User: The target is an ADF-H domain-containing protein from Plakobranchidae.

Target sequence: MASGVKVVDDVKLAFSNVSINSSSKKKEKLKYGIFKFSEDATQIVVDSTGKKGESENWEYDKLVQNLPANDVRYVAYDFEFLKMDGTPNSKVILVSWCPETSPIKKKMLAASSFNSLKTALGNPDKYLEGDCLSEVDTKAVLDKLQAKEGCNS

Starting binder: EDIERLARELFEYFRRRFRRRVDRVLRRARASGGRDREETRRELERAFYSFVYDLRMVVPFLEELAAR

Here is the predicted structure of the unmutated complex.
């Protein structure tokens, strides 16, 4: 039996709402969702969510600067940018935050749970792992997004 | 089967963490032009010890899961 950590339905709903790119569902659209382990470490649950402009910390760099220094978080974020032709585009990334100062039990949970989380969220193709701010900041995310876009099979 | 797969996932996770930490140390050393060679050596040693420590905990973790 592999990992037994369950991803609760609220996490799946939040990720779905971050992933909305239809104009007909703008009311449900989230800019981000942050997920964490439950206190008994049996579930991944919602820590917080937010819409664009709703809080003072909705911008990505401020959001990740507020991540805990010694605990695991997962961040789903909708990155918006303009394509070369001037049309808007967006990509959702799933970030696994497990800082170096995390207790070893938290590191084991992070190590054994990210694949299960990705599967539960529909196998997002844009994801990133980091253990310090420079590995999860906007530059790191954009490097991941641009490298994928420049790749052909 | 499932234990082997989990063991591989755990080892690969900590290997990726170790690589990222080493890459940061080496990148910083190049940016400084090698000015702080002793600090670079200490940082590499800390990265290695942290990696070994994390790996040591994989086996007890797997044993605890298998005992259930």

All structures and binding changes here are computed predictions, not measurements.

Does D2→V weaken or strengthen the binder's association with the target?

Expert: It is predicted to do neither, so the starting design remains the running best. Binder D2 sits in a loop with no steady target contact, and valine only grazes target M1.

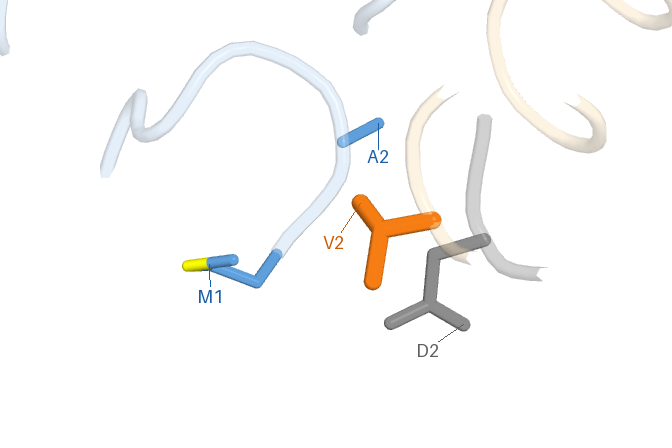
D2→V beside target M1 and A2, with the old side chain gray, the new one orange and target residues blue. In every panel, a dashed line is a polar contact in that particular model; some don't hold up in repeat predictions, and the text doesn't count them.

User: Does M57→I give the target a stronger partner than the running best?

Expert: No, a weaker one is predicted. On binder helix 2, isoleucine keeps methionine's contact with target I104 and adds M108. However, binder L6 and L10 lose target S112, and binder F14 loses target M108, suggesting that the branched side chain unsettles helix 1.

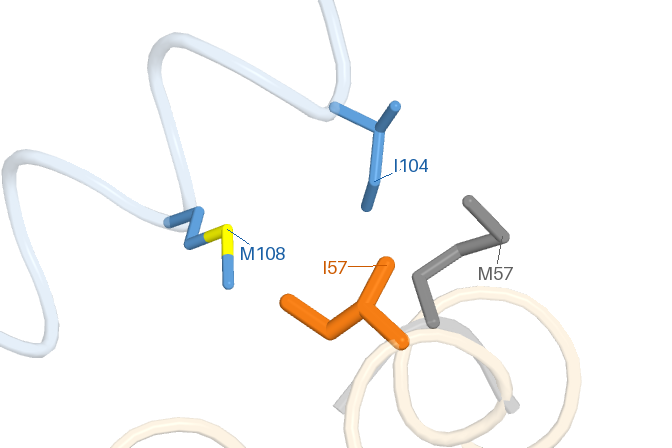
M57→I beside target I104 and M108.

User: What would you expect V52→L/D54→N/F61→Y to do to binding?

Expert: Probably strengthen it, and all three helix 2 mutations enter the running best. Position 52 has no steady target contact either way. Asparagine 54 gives up packing against target I104 and a salt bridge to K107. Tyrosine 61 keeps target M108 and adds packing and a hydrogen bond with S112. Its hydroxyl may help, but no single mutation can be credited.

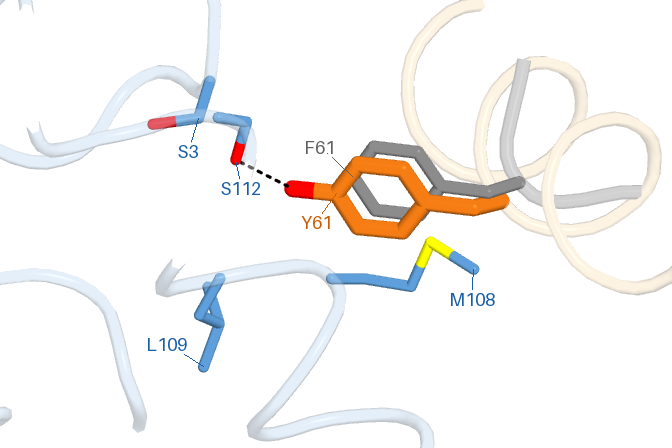
F61→Y beside target S3, M108, L109 and S112.

User: Does L10→Y reduce the binder's affinity?

Expert: Yes, predicted affinity falls sharply. On helix 1, tyrosine retains leucine's contacts with target A111 and S112 and adds M108. But binder F14 loses target A111, and binder R17 loses a hydrogen bond to the target's P99 backbone. The ring may be too bulky here.

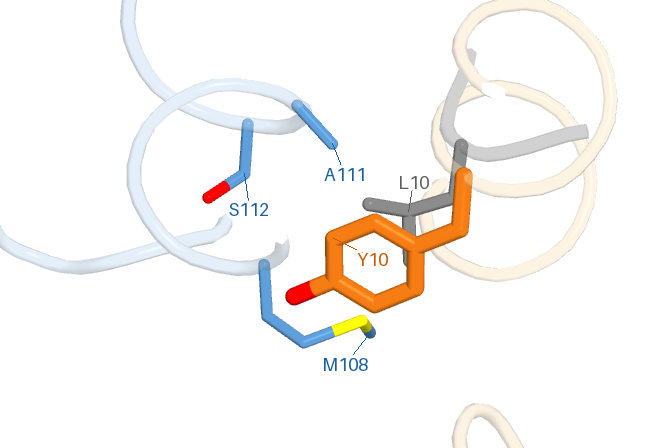
L10→Y beside target M108, A111 and S112.

User: What happens to binding when the binder carries E9→D/L10→V/R68→L?

Expert: It probably deteriorates. The shorter aspartate loses glutamate's hydrogen bond to target N115, and valine trades target S112 for M108 while keeping A111. Loop position 68 loses a glancing contact with target S3. Reduced reach along helix 1 is one possible cause.

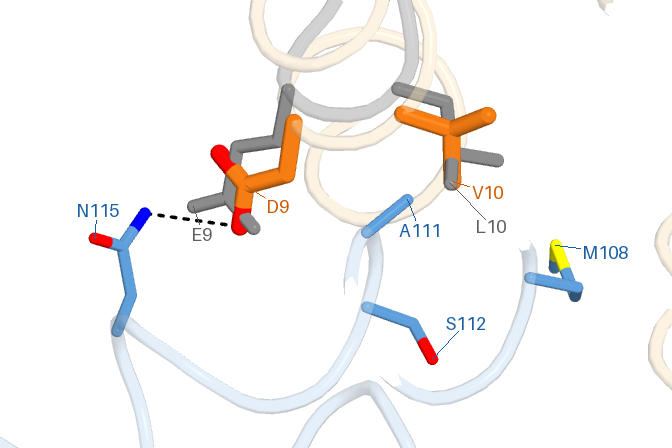
E9→D/L10→V beside target M108, A111, S112 and N115.

User: With E9→D/L10→I/L65→P, should we expect the binder to improve?

Expert: No, expect a decline. Aspartate again loses the bond to target N115, and isoleucine holds target A111 but not S112. Proline removes leucine's packing against target S3 and may distort the end of helix 2, where binder Y61 loses its hydrogen bond. These effects cannot be separated.

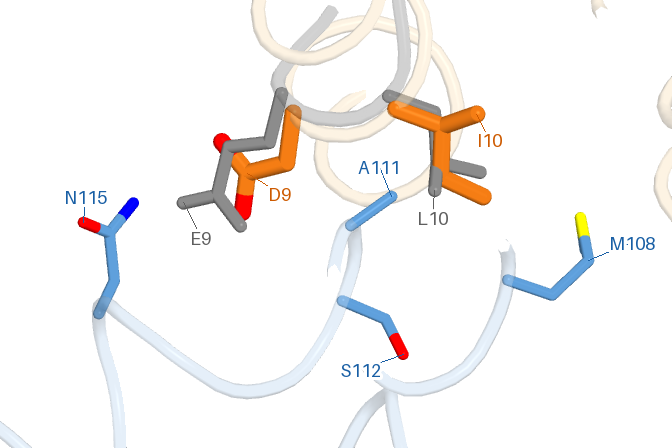
E9→D/L10→I beside target M108, A111, S112 and N115.

User: Does E9→I/Y13→F/R17→Q weaken or strengthen the association?

Expert: It weakens it greatly in the prediction. Along helix 1, isoleucine cannot hydrogen-bond to target N115, and phenylalanine exchanges target A110 and E129 for C98. Glutamine keeps a bond to the target's C98 backbone but forfeits arginine's other contacts, including salt bridges to target E100 and D131. The combined polar losses are a plausible cause.

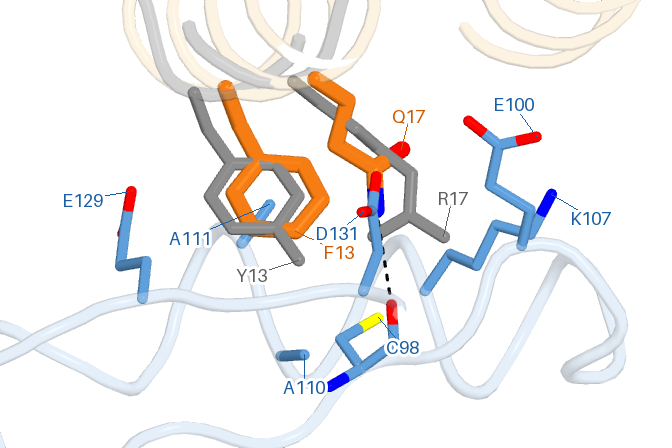
Y13→F/R17→Q beside target C98, E100, A110, A111, E129 and D131.

User: Would Y13→E make a stronger partner for the target?

Expert: No, a far weaker one is expected. Tyrosine rests against target A110, A111 and E129. Glutamate keeps only the A111 packing and brings a negative charge near target E129, probably adding repulsion to the loss of the ring.

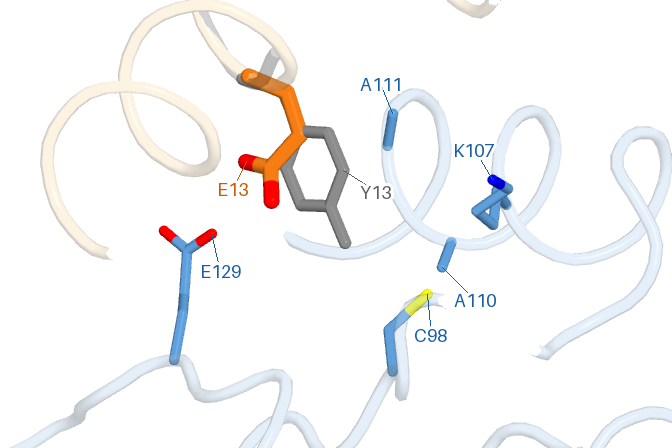
Y13→E beside target A110, A111 and E129.

User: What should Y61→E do to binding strength, if anything?

Expert: Probably nothing, so the running best keeps Y61. Glutamate loses tyrosine's packing and hydrogen bond with target S112, but retains M108 and gains K105. That hydrogen bond therefore seems dispensable.

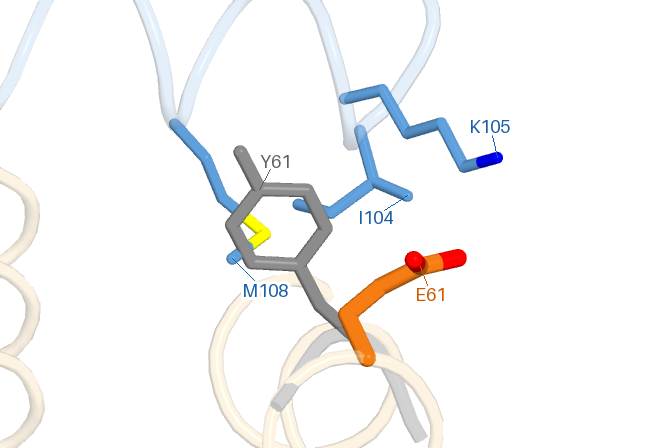
Y61→E beside target I104, K105 and M108, with the old binder laid onto the new pose.

User: Does Y13→N/R20→Y/S50→W lower affinity?

Expert: Yes, modelled affinity drops steeply. Asparagine 13 hydrogen-bonds to target E129 but loses A110, while tyrosine 20 gives up arginine's salt bridges to target E129 and E135. On helix 2, tryptophan 50 keeps a hydrogen bond to target E100 and adds one to D131. The binder shifts position, and the new bonds apparently fail to compensate.

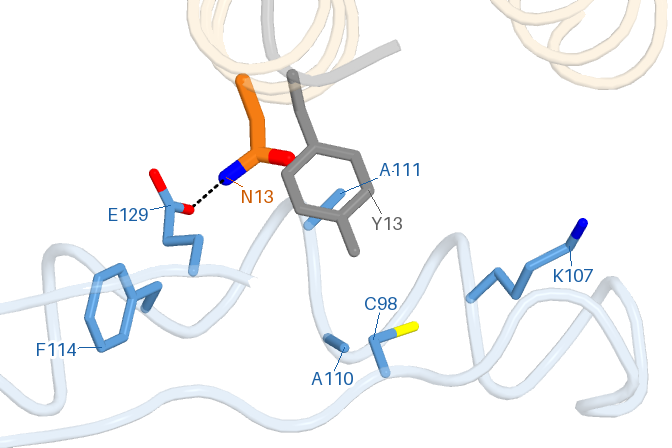
Y13→N beside target A110, A111, F114 and E129.

User: How does binding respond to R20→K?

Expert: It probably worsens. This helix 1 arginine packs and forms salt bridges with both target E129 and E135, whereas lysine only hydrogen-bonds to the E129 backbone. Since the charge is unchanged, arginine's reach and broad guanidinium group seem to matter.

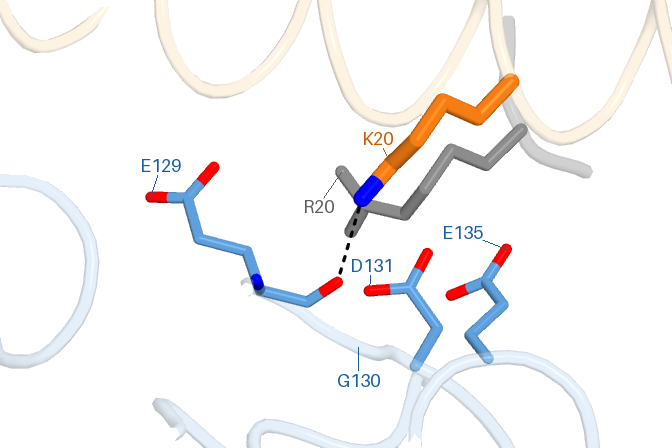
R20→K beside target E129, G130, D131 and E135.

User: Should we expect an improvement from Y13→L?

Expert: No, expect a large decline. The variant cannot be placed reliably on the target, so its contacts are unknown. Leucine may be unable to span target A110, A111 and E129 as tyrosine does.

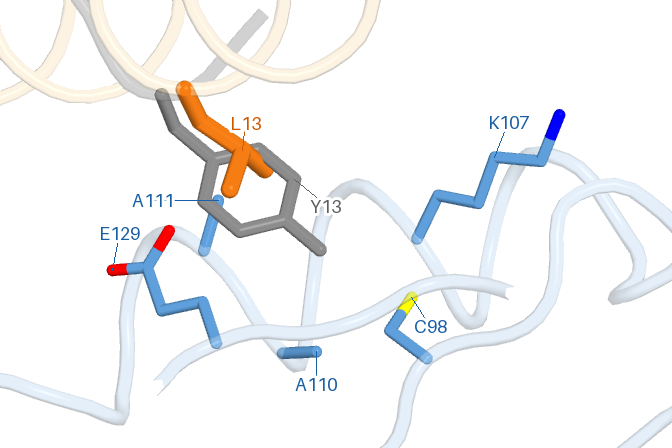
Y13→L beside target A110, A111 and E129.

User: Is the association weaker or stronger with R17→L?

Expert: Much weaker, as predicted. Arginine bonds to the target backbone at C98 and P99 and pairs with E100 and D131, while leucine merely rests against D131. This polar network appears to outweigh arginine's closeness to the positive target K107.

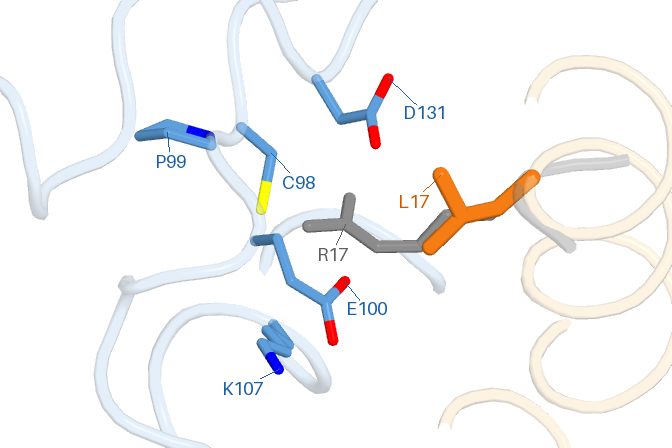
R17→L beside target C98, P99, E100, K107 and D131.

User: Does L6→G give the target a stronger partner?

Expert: No, the prediction is a much weaker one. Leucine lies against target S112, but glycine only brushes target M1, and binder L10, Y13 and F14 each lose a contact despite some new packing. Glycine may both remove support and loosen helix 1.

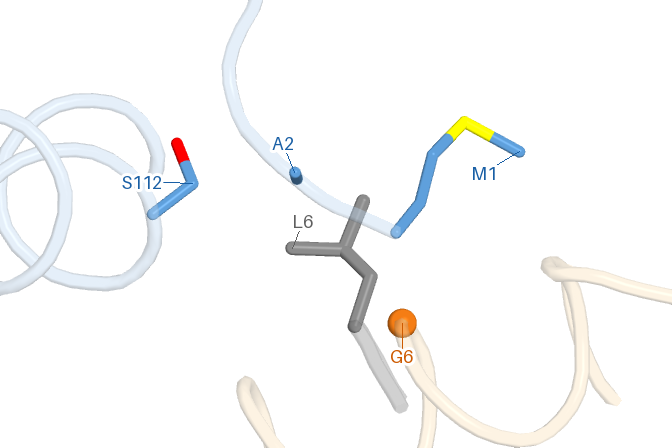
L6→G beside target M1, A2 and S112.

User: What effect would you expect from V58→S?

Expert: Probably stronger binding, and the mutation joins the running best. Both side chains pack against target M108 from helix 2, and binder R21 loses its packing with target E100. The contacts do not explain the gain.

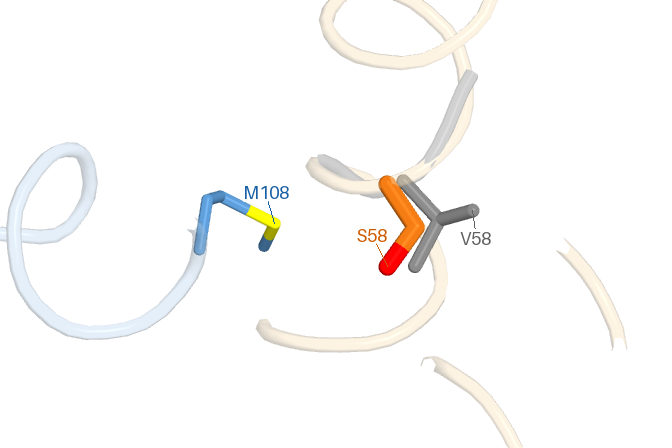
V58→S beside target M108.

User: On this background, does L10→Y reduce affinity?

Expert: Yes, computed affinity falls, though less severely than in the earlier trial. Tyrosine keeps target A111 but swaps S112 for M108. Binder L6 also loses target S112, and binder R17 again loses its bond to target P99, consistent with a ring that displaces its neighbours.

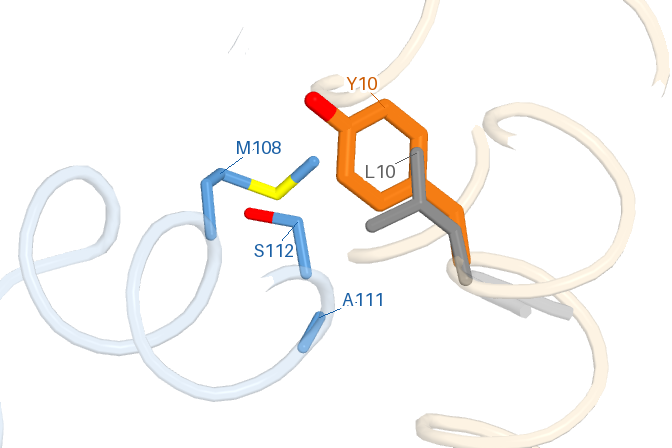
L10→Y beside target M108, A111 and S112.

User: What happens to binding with L10→Y/Y13→F/R17→M?

Expert: It probably deteriorates. Tyrosine 10 trades target S112 for M108, and phenylalanine 13 trades target E129 for C98. Methionine touches target E100 but makes none of arginine's salt bridges or backbone bonds. The decline is smaller than with R17→L alone, for reasons the contacts leave unclear.

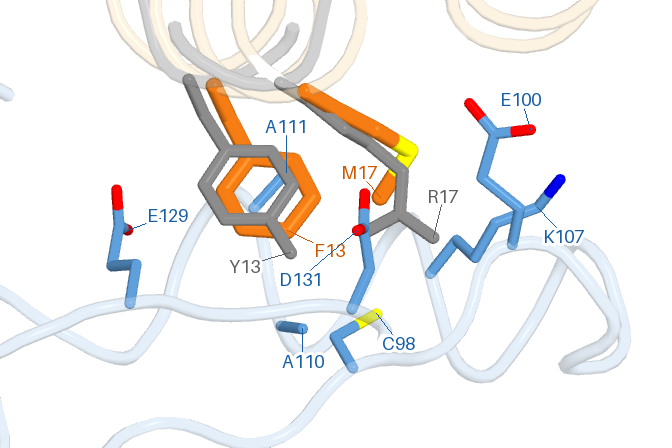
Y13→F/R17→M beside target C98, E100, A110, A111, E129 and D131.

User: If we introduce R16→L/N54→E/Y61→R, should the binder improve?

Expert: No, expect a steep decline. No dependable bound arrangement emerges, so explanations are tentative. Leucine cannot keep binder R16's salt bridge to target E129. Glutamate adds charge where asparagine skims target I104, K107 and M108. Arginine replaces the ring lying on target M108 and S112, and might be repelled by nearby target lysines.

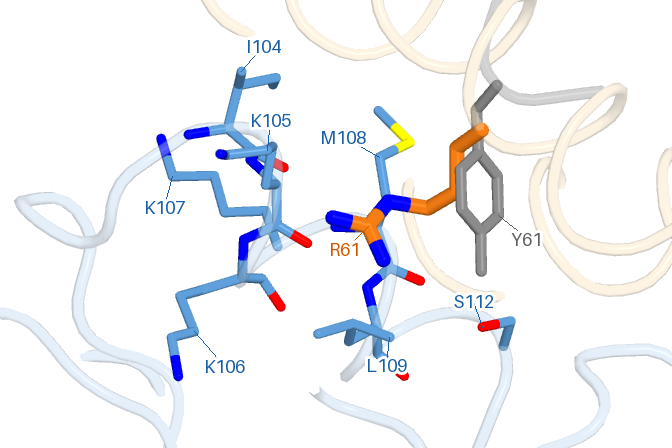
Y61→R beside target K105, K107, M108 and S112, with the variant laid onto the earlier design's pose.

User: Does R16→W/R17→M/R24→L weaken or strengthen the association?

Expert: It is predicted to weaken it severely. These helix 1 arginines form salt bridges with target E100, E129, D131 and E135, which no uncharged replacement can reproduce. That loss is a likely cause, though the variant's placement is too uncertain to give new contacts.

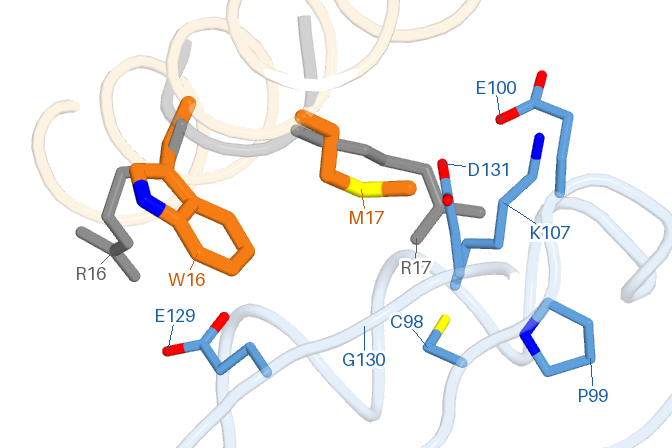
R16→W/R17→M beside target C98, P99, E100, E129 and D131.

User: Which design is best overall?

Expert: The one carrying V52→L/D54→N/V58→S/F61→Y. It is predicted to bind better than the start, with a confidently modelled interface.

Final binder: EDIERLARELFEYFRRRFRRRVDRVLRRARASGGRDREETRRELERAFYSFLYNLRMSVPYLEELAAR

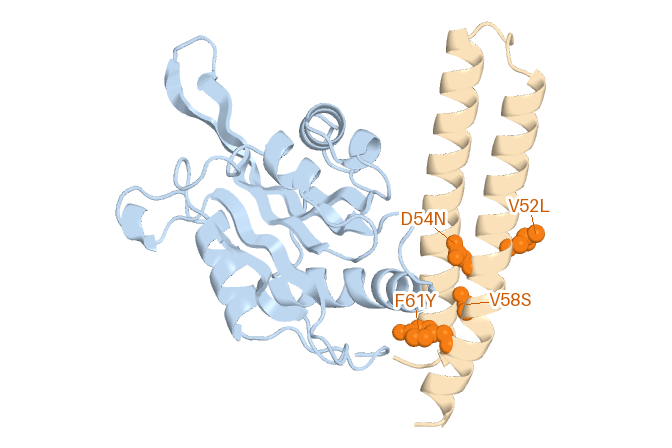
The whole final complex, with the target pale blue, the binder pale orange and side chains that differ from the start as orange spheres.

User: What does this target want from a binder?

Expert: The predictions favor arginines on helix 1 facing the target's acidic E100, E129, D131 and E135. The evidence is clearest for binder R17, which also bonds to the target backbone, and R20, where even lysine falls short. Binder R16, R21 and R24 add salt bridges, though none is tested alone.

Against the target helix spanning I104 to N115, they favor leucine at binder positions 6 and 10 and tyrosine at 13. Binder F14 packs alongside, and binder E9 reaches target N115. On helix 2, binder Y53 and M57 cover target I104, while binder S58 and Y61 meet target M108. Serine is preferred to valine at 58, and glutamate does about as well as tyrosine at 61.

They disfavor glycine at binder position 6, tyrosine's bulk at 10, glutamate or leucine at 13, isoleucine at 57, and uncharged replacements for the arginines facing the acidic patch.